Side-chain substitutions in a minibinder against an isochorismatase

The target, an isochorismatase sequence from Paracoccaceae: MPTLDRGWLMNRVAGMIDDEGPIDPAEDLTLYGLDSVAVMQLVAELERRGVPVTFEDLAREATIDAWWALIDRRART

The starting binder, 90 residues long: SRTKRILGRIADRFKGYALERVNEEQAAILRPIFARIAEIINSDDPDAFDQVRDIAHAAHEIMMAAGYRDVGLMLRFLKNVTIKFHKRLQ

Predicted structure:
Amino acid sequence: MPTLDRGWLMNRVAGMIDDEGPIDPAEDLTLYGLDSVAVMQLVAELERRGVPVTFEDLAREATIDAWWALIDRRART
Amino acid sequence: SRTKRILGRIADRFKGYALERVNEEQAAILRPIFARIAEIINSDDPDAFDQVRDIAHAAHEIMMAAGYRDVGLMLRFLKNVTIKFHKRLQ
Repeated sequence: MPTLDRGWLMNRVAGMIDDEGPIDPAEDLTLYGLDSVAVMQLVAELERRGVPVTFEDLAREATIDAWWALIDRRART
Repeated sequence: SRTKRILGRIADRFKGYALERVNEEQAAILRPIFARIAEIINSDDPDAFDQVRDIAHAAHEIMMAAGYRDVGLMLRFLKNVTIKFHKRLQ
């Protein structure tokens, strides 16, 4: 299983959007084409990996930076 | 110009996800909602984004009140994306 690090998150998100250009980690991912199905799938994957997040947690600020901070914080416990 | 095409694809992906996961009571509510959204997206109505926003919001309220929280949250997400896309065209 891939380690849940920031590189994993960047790669996972890149696979969920239509844009092939570089992702600004501070930019709203919906502007890159990220949708609610992708968010639900990521929630389910993170829960399976023992990182408890909700759809609302991720939807509140849909950026790489915000998501990584949340994952990193909750993976420590 | 292609904002409606992207919005339509987002709505279609959500439709497929939702209908695979909900019971028939929920599906009977959602099917006409998705059909209406698709109709509006495919129209030339200058108010199309406002209409999709309003339908997604109403559907969000219906699903939350019925206890279908995940679907309700995804409808709110669709509403918010519709607003963002509309702003980008202005």

The site combines a hydrophobic patch on the target's helices (Val37, Val39, Met40, Phe55, Ala59) with a loop carrying Thr30 and Leu31. Around them lie the target's acidic Asp18, Asp19, Glu27, Asp28, Asp35 and Glu56. The binder faces this surface with helices 1 and 4.

Every structure and every shift in binding described here comes from computation, not experiment. Each step alters the incumbent, the best design so far, and the substituted residues are always the binder's.

1. What happens with valine in place of Phe77 and glutamate in place of Phe85, both on helix 4? Phe77 rests against target Thr30, Asp35, Ser36, Val39, Phe55 and Ala59, while Phe85 grazes Thr30. Prediction: The pair comes out behind the incumbent, and the binder cannot be placed reliably. Lost aromatic packing is a likely cause, though this step cannot separate the two substitutions.

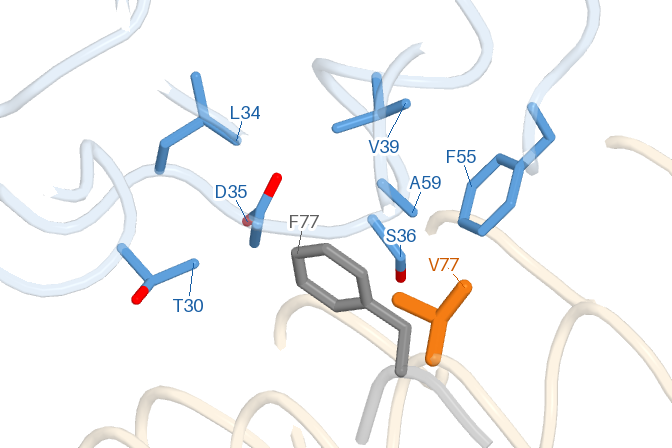
Valine (orange) in place of Phe77 (gray), overlaid on the incumbent's pose, with target residues including Thr30, Val39 and Phe55 in blue. Dashes in these pictures mark polar contacts in a single prediction; the text follows the consensus of the predictions, so the two can differ.

2. Arg69, on helix 4, forms a salt bridge with target Glu56. What does valine do in its place? Prediction: Computed affinity is about the same, and the incumbent stays. Valine makes no lasting contact with the target, which suggests that this bridge contributes little.

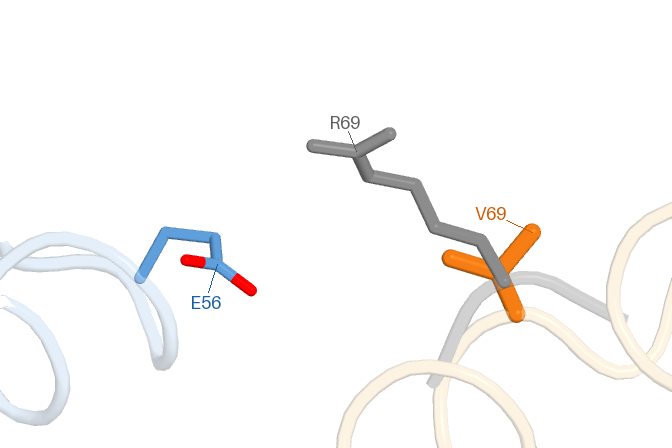
Valine in place of Arg69, with target Glu56.

3. Met74, on helix 4, nestles among target Ser36, Val37, Met40 and Phe55. How does tyrosine fare in its place? Prediction: The calculation disfavors it and finds no dependable binding arrangement. A rigid ring probably fits poorly where flexible methionine can adapt.

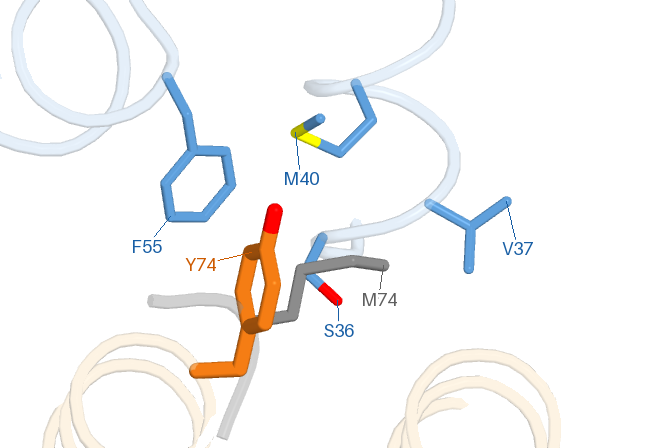
Tyrosine in place of Met74, with target Ser36, Val37, Met40 and Phe55.

4. What about proline in place of Arg69 and serine in place of Asn80? Arg69 pairs with target Glu56, whereas Asn80, further along helix 4, has no persistent partner. Prediction: This variant scores below the incumbent, its placement uncertain. Since valine is tolerated at 69, proline may be distorting the helix, although serine could also contribute.

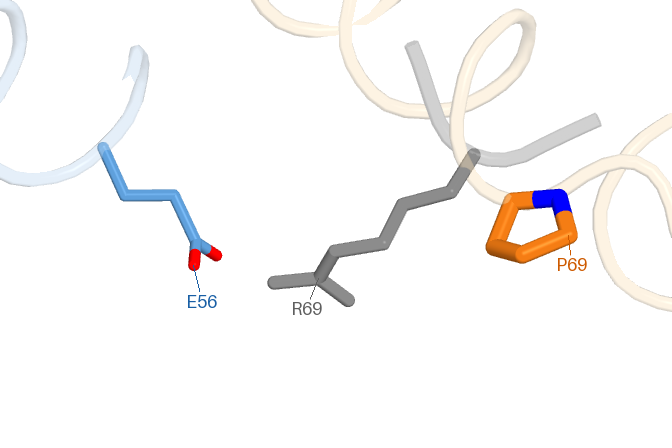
Proline in place of Arg69, overlaid on the incumbent's pose, with target Glu56.

5. On helix 4, Asp70 lies against target Met40, and Leu73 against Phe55 and Glu56. What follows from serine in place of Asp70 and isoleucine in place of Leu73? Prediction: Modelled affinity is lower, with no clear docking. Serine is shorter and isoleucine branches nearer the backbone, so either might loosen the packing.

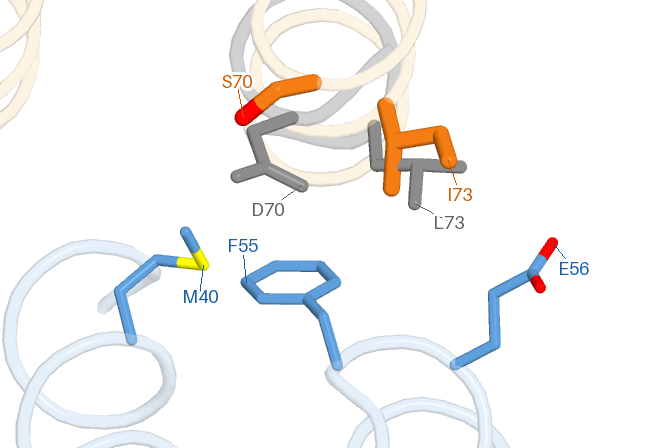
Serine in place of Asp70 and isoleucine in place of Leu73, overlaid on the incumbent's pose, with target Met40, Phe55 and Glu56.

6. What does valine in place of Phe77 do alone, where the ring spans the target from Thr30 to Phe55? Prediction: It comes out behind, without a trustworthy pose. This substitution is therefore costly even with Phe85 intact, presumably because valine, though hydrophobic, cannot fill the ring's space.

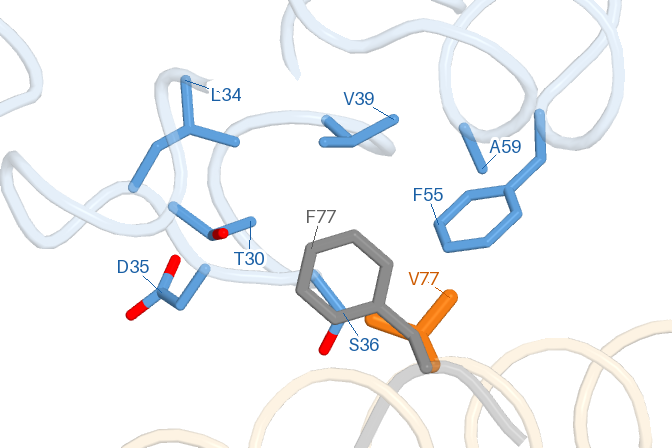
Valine in place of Phe77, overlaid on the incumbent's pose, with target Thr30, Ser36, Val39 and Phe55.

7. Arg13, on helix 1, leans on target Asp35 and Val37 and forms a salt bridge with that aspartate. How does glutamine do in its place? Prediction: Glutamine is disfavored, and the interface is left unresolved. It can hydrogen-bond but carries no charge, so the missing bridge is a plausible reason.

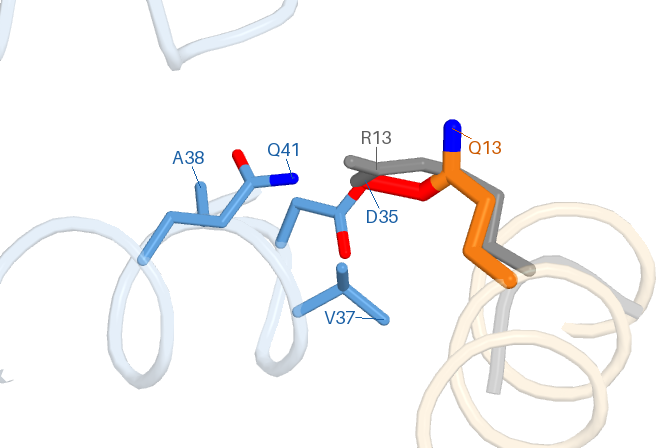
Glutamine in place of Arg13, with target Asp35 and Val37.

8. What if helix 4 carries leucine in place of Met74 and tyrosine in place of Arg76? Met74 meets the target's patch around Met40, and Arg76 only brushes Glu56. Prediction: The variant scores below the incumbent and has no convincing pose. Branched leucine may fit the patch poorly, but its effect cannot be separated from tyrosine's.

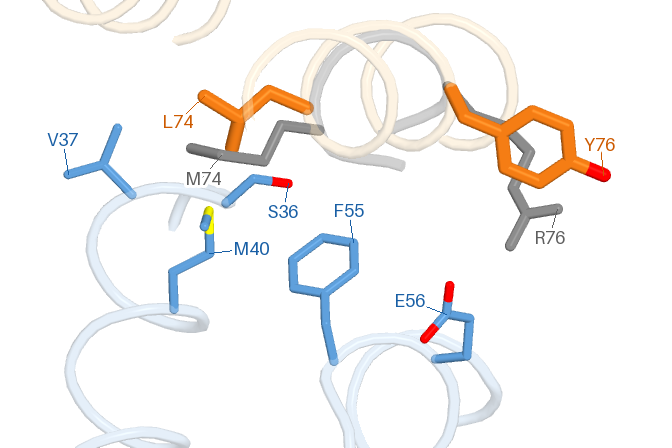
Leucine in place of Met74 and tyrosine in place of Arg76, with target Met40, Phe55 and Glu56.

9. What of valine in place of Arg13, which touches both acidic Asp35 and hydrophobic Val37 on the target? Prediction: Expected affinity falls, and the binder's position is in doubt. A small hydrophobic group apparently cannot replace arginine's reach and charge.

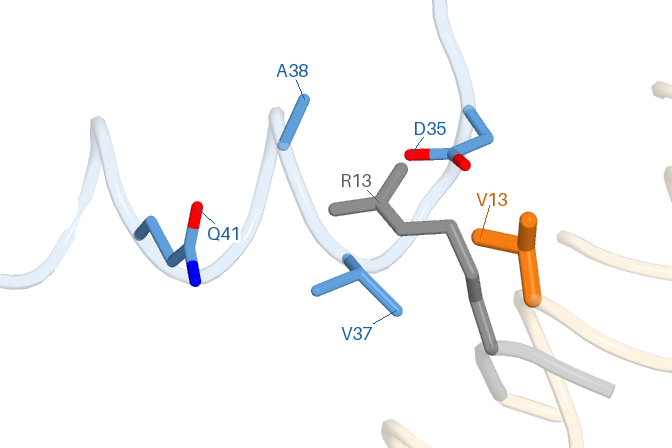
Valine in place of Arg13, overlaid on the incumbent's pose, with target Asp35 and Val37.

10. How does the binder fare with histidine in place of Arg13, the partner of target Asp35, and tyrosine in place of Met74, which contacts the hydrophobic patch? Prediction: It comes out behind, with no reliable contacts to inspect. Tyrosine is already disfavored alone, so the effect of the shorter, mostly neutral histidine remains unknown.

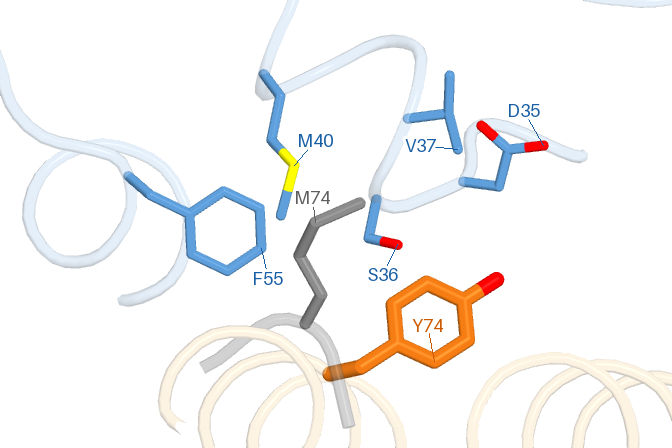
Tyrosine in place of Met74, with target Ser36, Val37, Met40 and Phe55.

11. Ile10, on helix 1, presses against target Asp35. What happens with alanine in its place? Prediction: The variant comes out far ahead and becomes the incumbent. Alanine hardly reaches Asp35, but contacts appear elsewhere on the helix: Arg2 hydrogen-bonds to the backbone of target Leu31, Arg5 forms a salt bridge with target Asp18, and Ile6 meets target Gly33. Bulky isoleucine probably crowds the charged Asp35, and trimming it may let the helix settle against the loop.

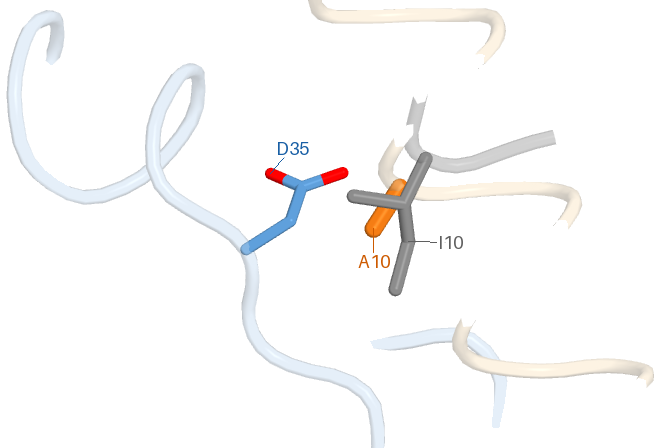
Alanine in place of Ile10, with target Asp35.

12. With Ala10 carried forward, what does isoleucine do in place of Arg13, which still contacts target Asp35 and Val37? Prediction: It scores far below the incumbent, and no credible pose emerges. Like glutamine and valine, isoleucine cannot form the salt bridge, which strengthens the case for a positive charge here.

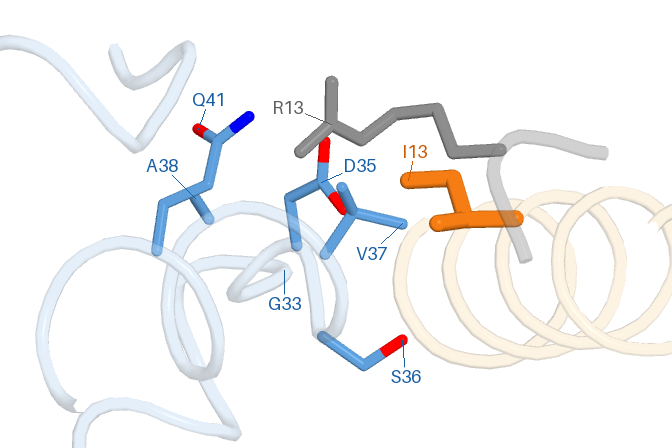
Isoleucine in place of Arg13, with target Asp35 and Val37.

13. On helix 1, Arg2 bridges to target Asp19 and hydrogen-bonds to the Leu31 backbone, while Tyr17 lies against target Met40. What comes of leucine in place of each? Prediction: The calculation strongly disfavors the pair and leaves the docking unsettled. Leucine offers neither arginine's polar bonds nor tyrosine's broad ring, and either loss could be responsible.

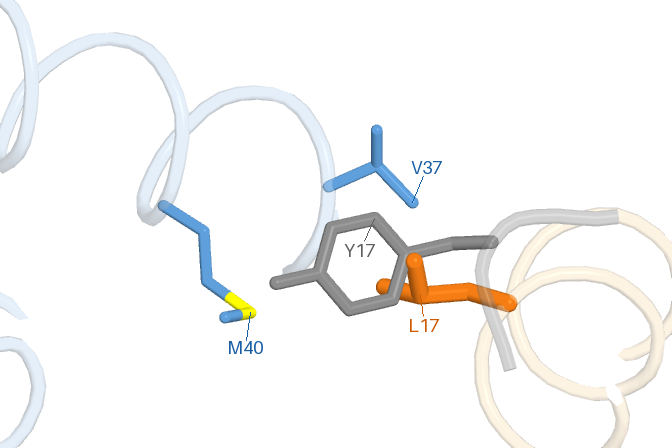
Leucine in place of Tyr17, with target Val37 and Met40.

14. Phe85 now rests against target Thr30 and Leu31. How does tyrosine do in its place? Prediction: The two designs come out about level, so phenylalanine stays. Tyrosine keeps the packing and hydrogen-bonds to the backbone of both residues. Those bonds may only repay the cost of taking its hydroxyl out of water.

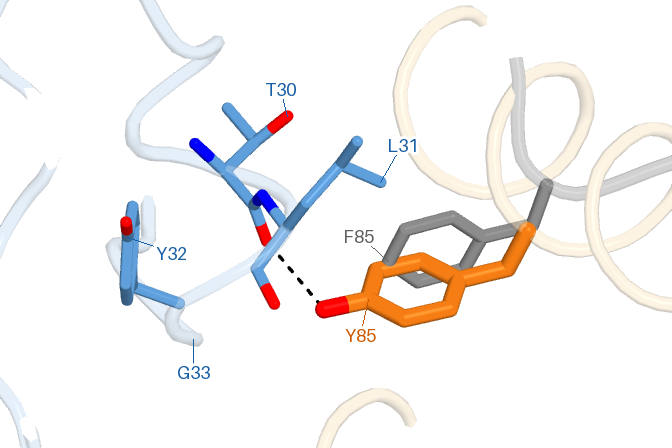
Tyrosine in place of Phe85, with target Thr30 and Leu31.

15. What about phenylalanine in place of Leu73, which touches target Phe55 and Glu56, with histidine in place of Phe85, beside target Thr30 and Leu31? Prediction: Computed affinity is far lower. Phe73 keeps the same partners, His85 touches Leu31 and hydrogen-bonds to the Thr30 backbone, and binder Arg69 loses its bridge to Glu56. That bridge looks dispensable in step 2, so the contacts do not readily explain so large a drop.

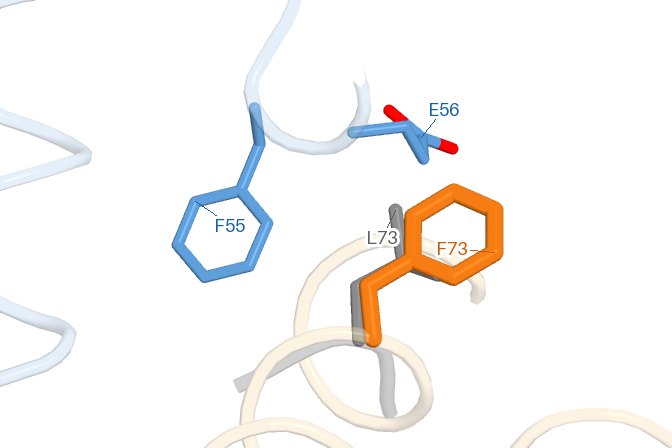
Phenylalanine in place of Leu73, with target Phe55 and Glu56.

16. Phe14, on helix 1, skims target Ser36 and Val37, while Val52, on helix 3, has no regular contact with the target. What comes of leucine in place of each? Prediction: The calculation favors the pair, and this variant becomes the incumbent. Both leucines remain as little involved as their predecessors, and binder Phe85 loses its packing against target Thr30. The contacts do not explain the gain; either substitution might improve the binder's internal packing.

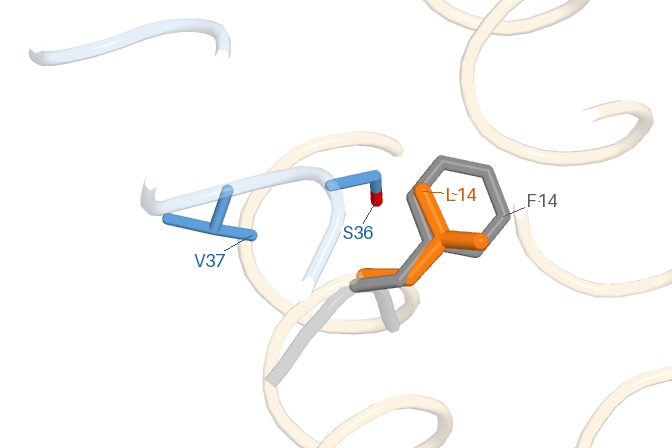
Leucine in place of Phe14, with target Ser36 and Val37.

17. What happens with valine in place of Met74, amid target Ser36, Val37, Met40 and Phe55? Prediction: Valine scores below the incumbent. It loses contact with Val37 while keeping the others, so it is probably too short to cover the patch.

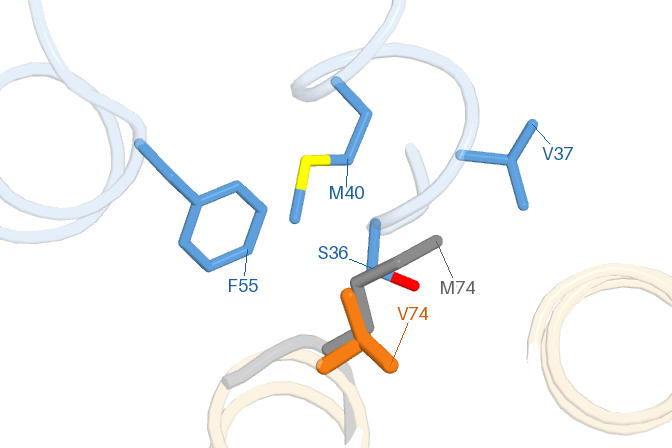
Valine in place of Met74, with target Ser36, Val37, Met40 and Phe55.

18. Lys84, on helix 4, lies against target Asp28 in a salt bridge. How does glutamine fare in its place? Prediction: Modelled affinity is essentially unchanged, and lysine stays. Glutamine hydrogen-bonds to Asp28, which seems an adequate exchange.

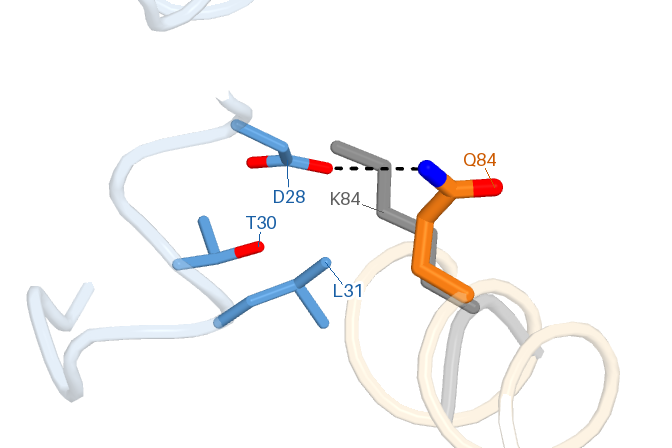
Glutamine in place of Lys84, with target Asp28, Thr30 and Leu31.

The best design overall is that of step 16, with alanine in place of Ile10 and leucine in place of both Phe14 and Val52. It comes out far ahead of the start in the prediction, and its interface is modelled with confidence.

Its sequence: SRTKRILGRAADRLKGYALERVNEEQAAILRPIFARIAEIINSDDPDAFDQLRDIAHAAHEIMMAAGYRDVGLMLRFLKNVTIKFHKRLQ

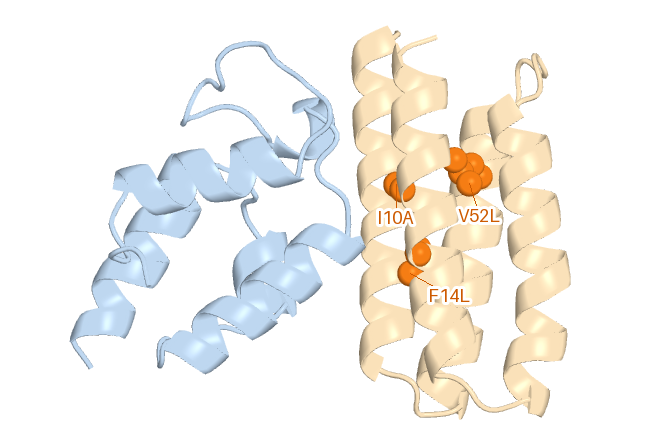
The final complex, target pale blue and binder pale orange, with side chains that differ from the start as orange spheres.

What, then, does this target want from a binder? On helix 4, the predictions favor a large aromatic Phe77 and a long, flexible Met74 over the hydrophobic patch, flanked by Asp70 and Leu73, which are tested only in combinations. On helix 1, they favor positively charged Arg13 against target Asp35 and a small residue, alanine, at position 10. In the best design, binder Arg2, Arg5, Arg9 and Arg88 also pair with target Asp19, Asp18, Asp35 and Glu27, respectively. Leu14 and Leu52 are favored together.

The predictions are indifferent to valine at 69, glutamine at 84 and tyrosine at 85, so a salt bridge or extra hydrogen bond does not always pay. They argue against shrinking Phe77 to valine, putting tyrosine or valine at 74, and removing the charge at 13. They also disfavor the combinations containing proline at 69, phenylalanine at 73, or leucines at 2 and 17, without singling out one substitution.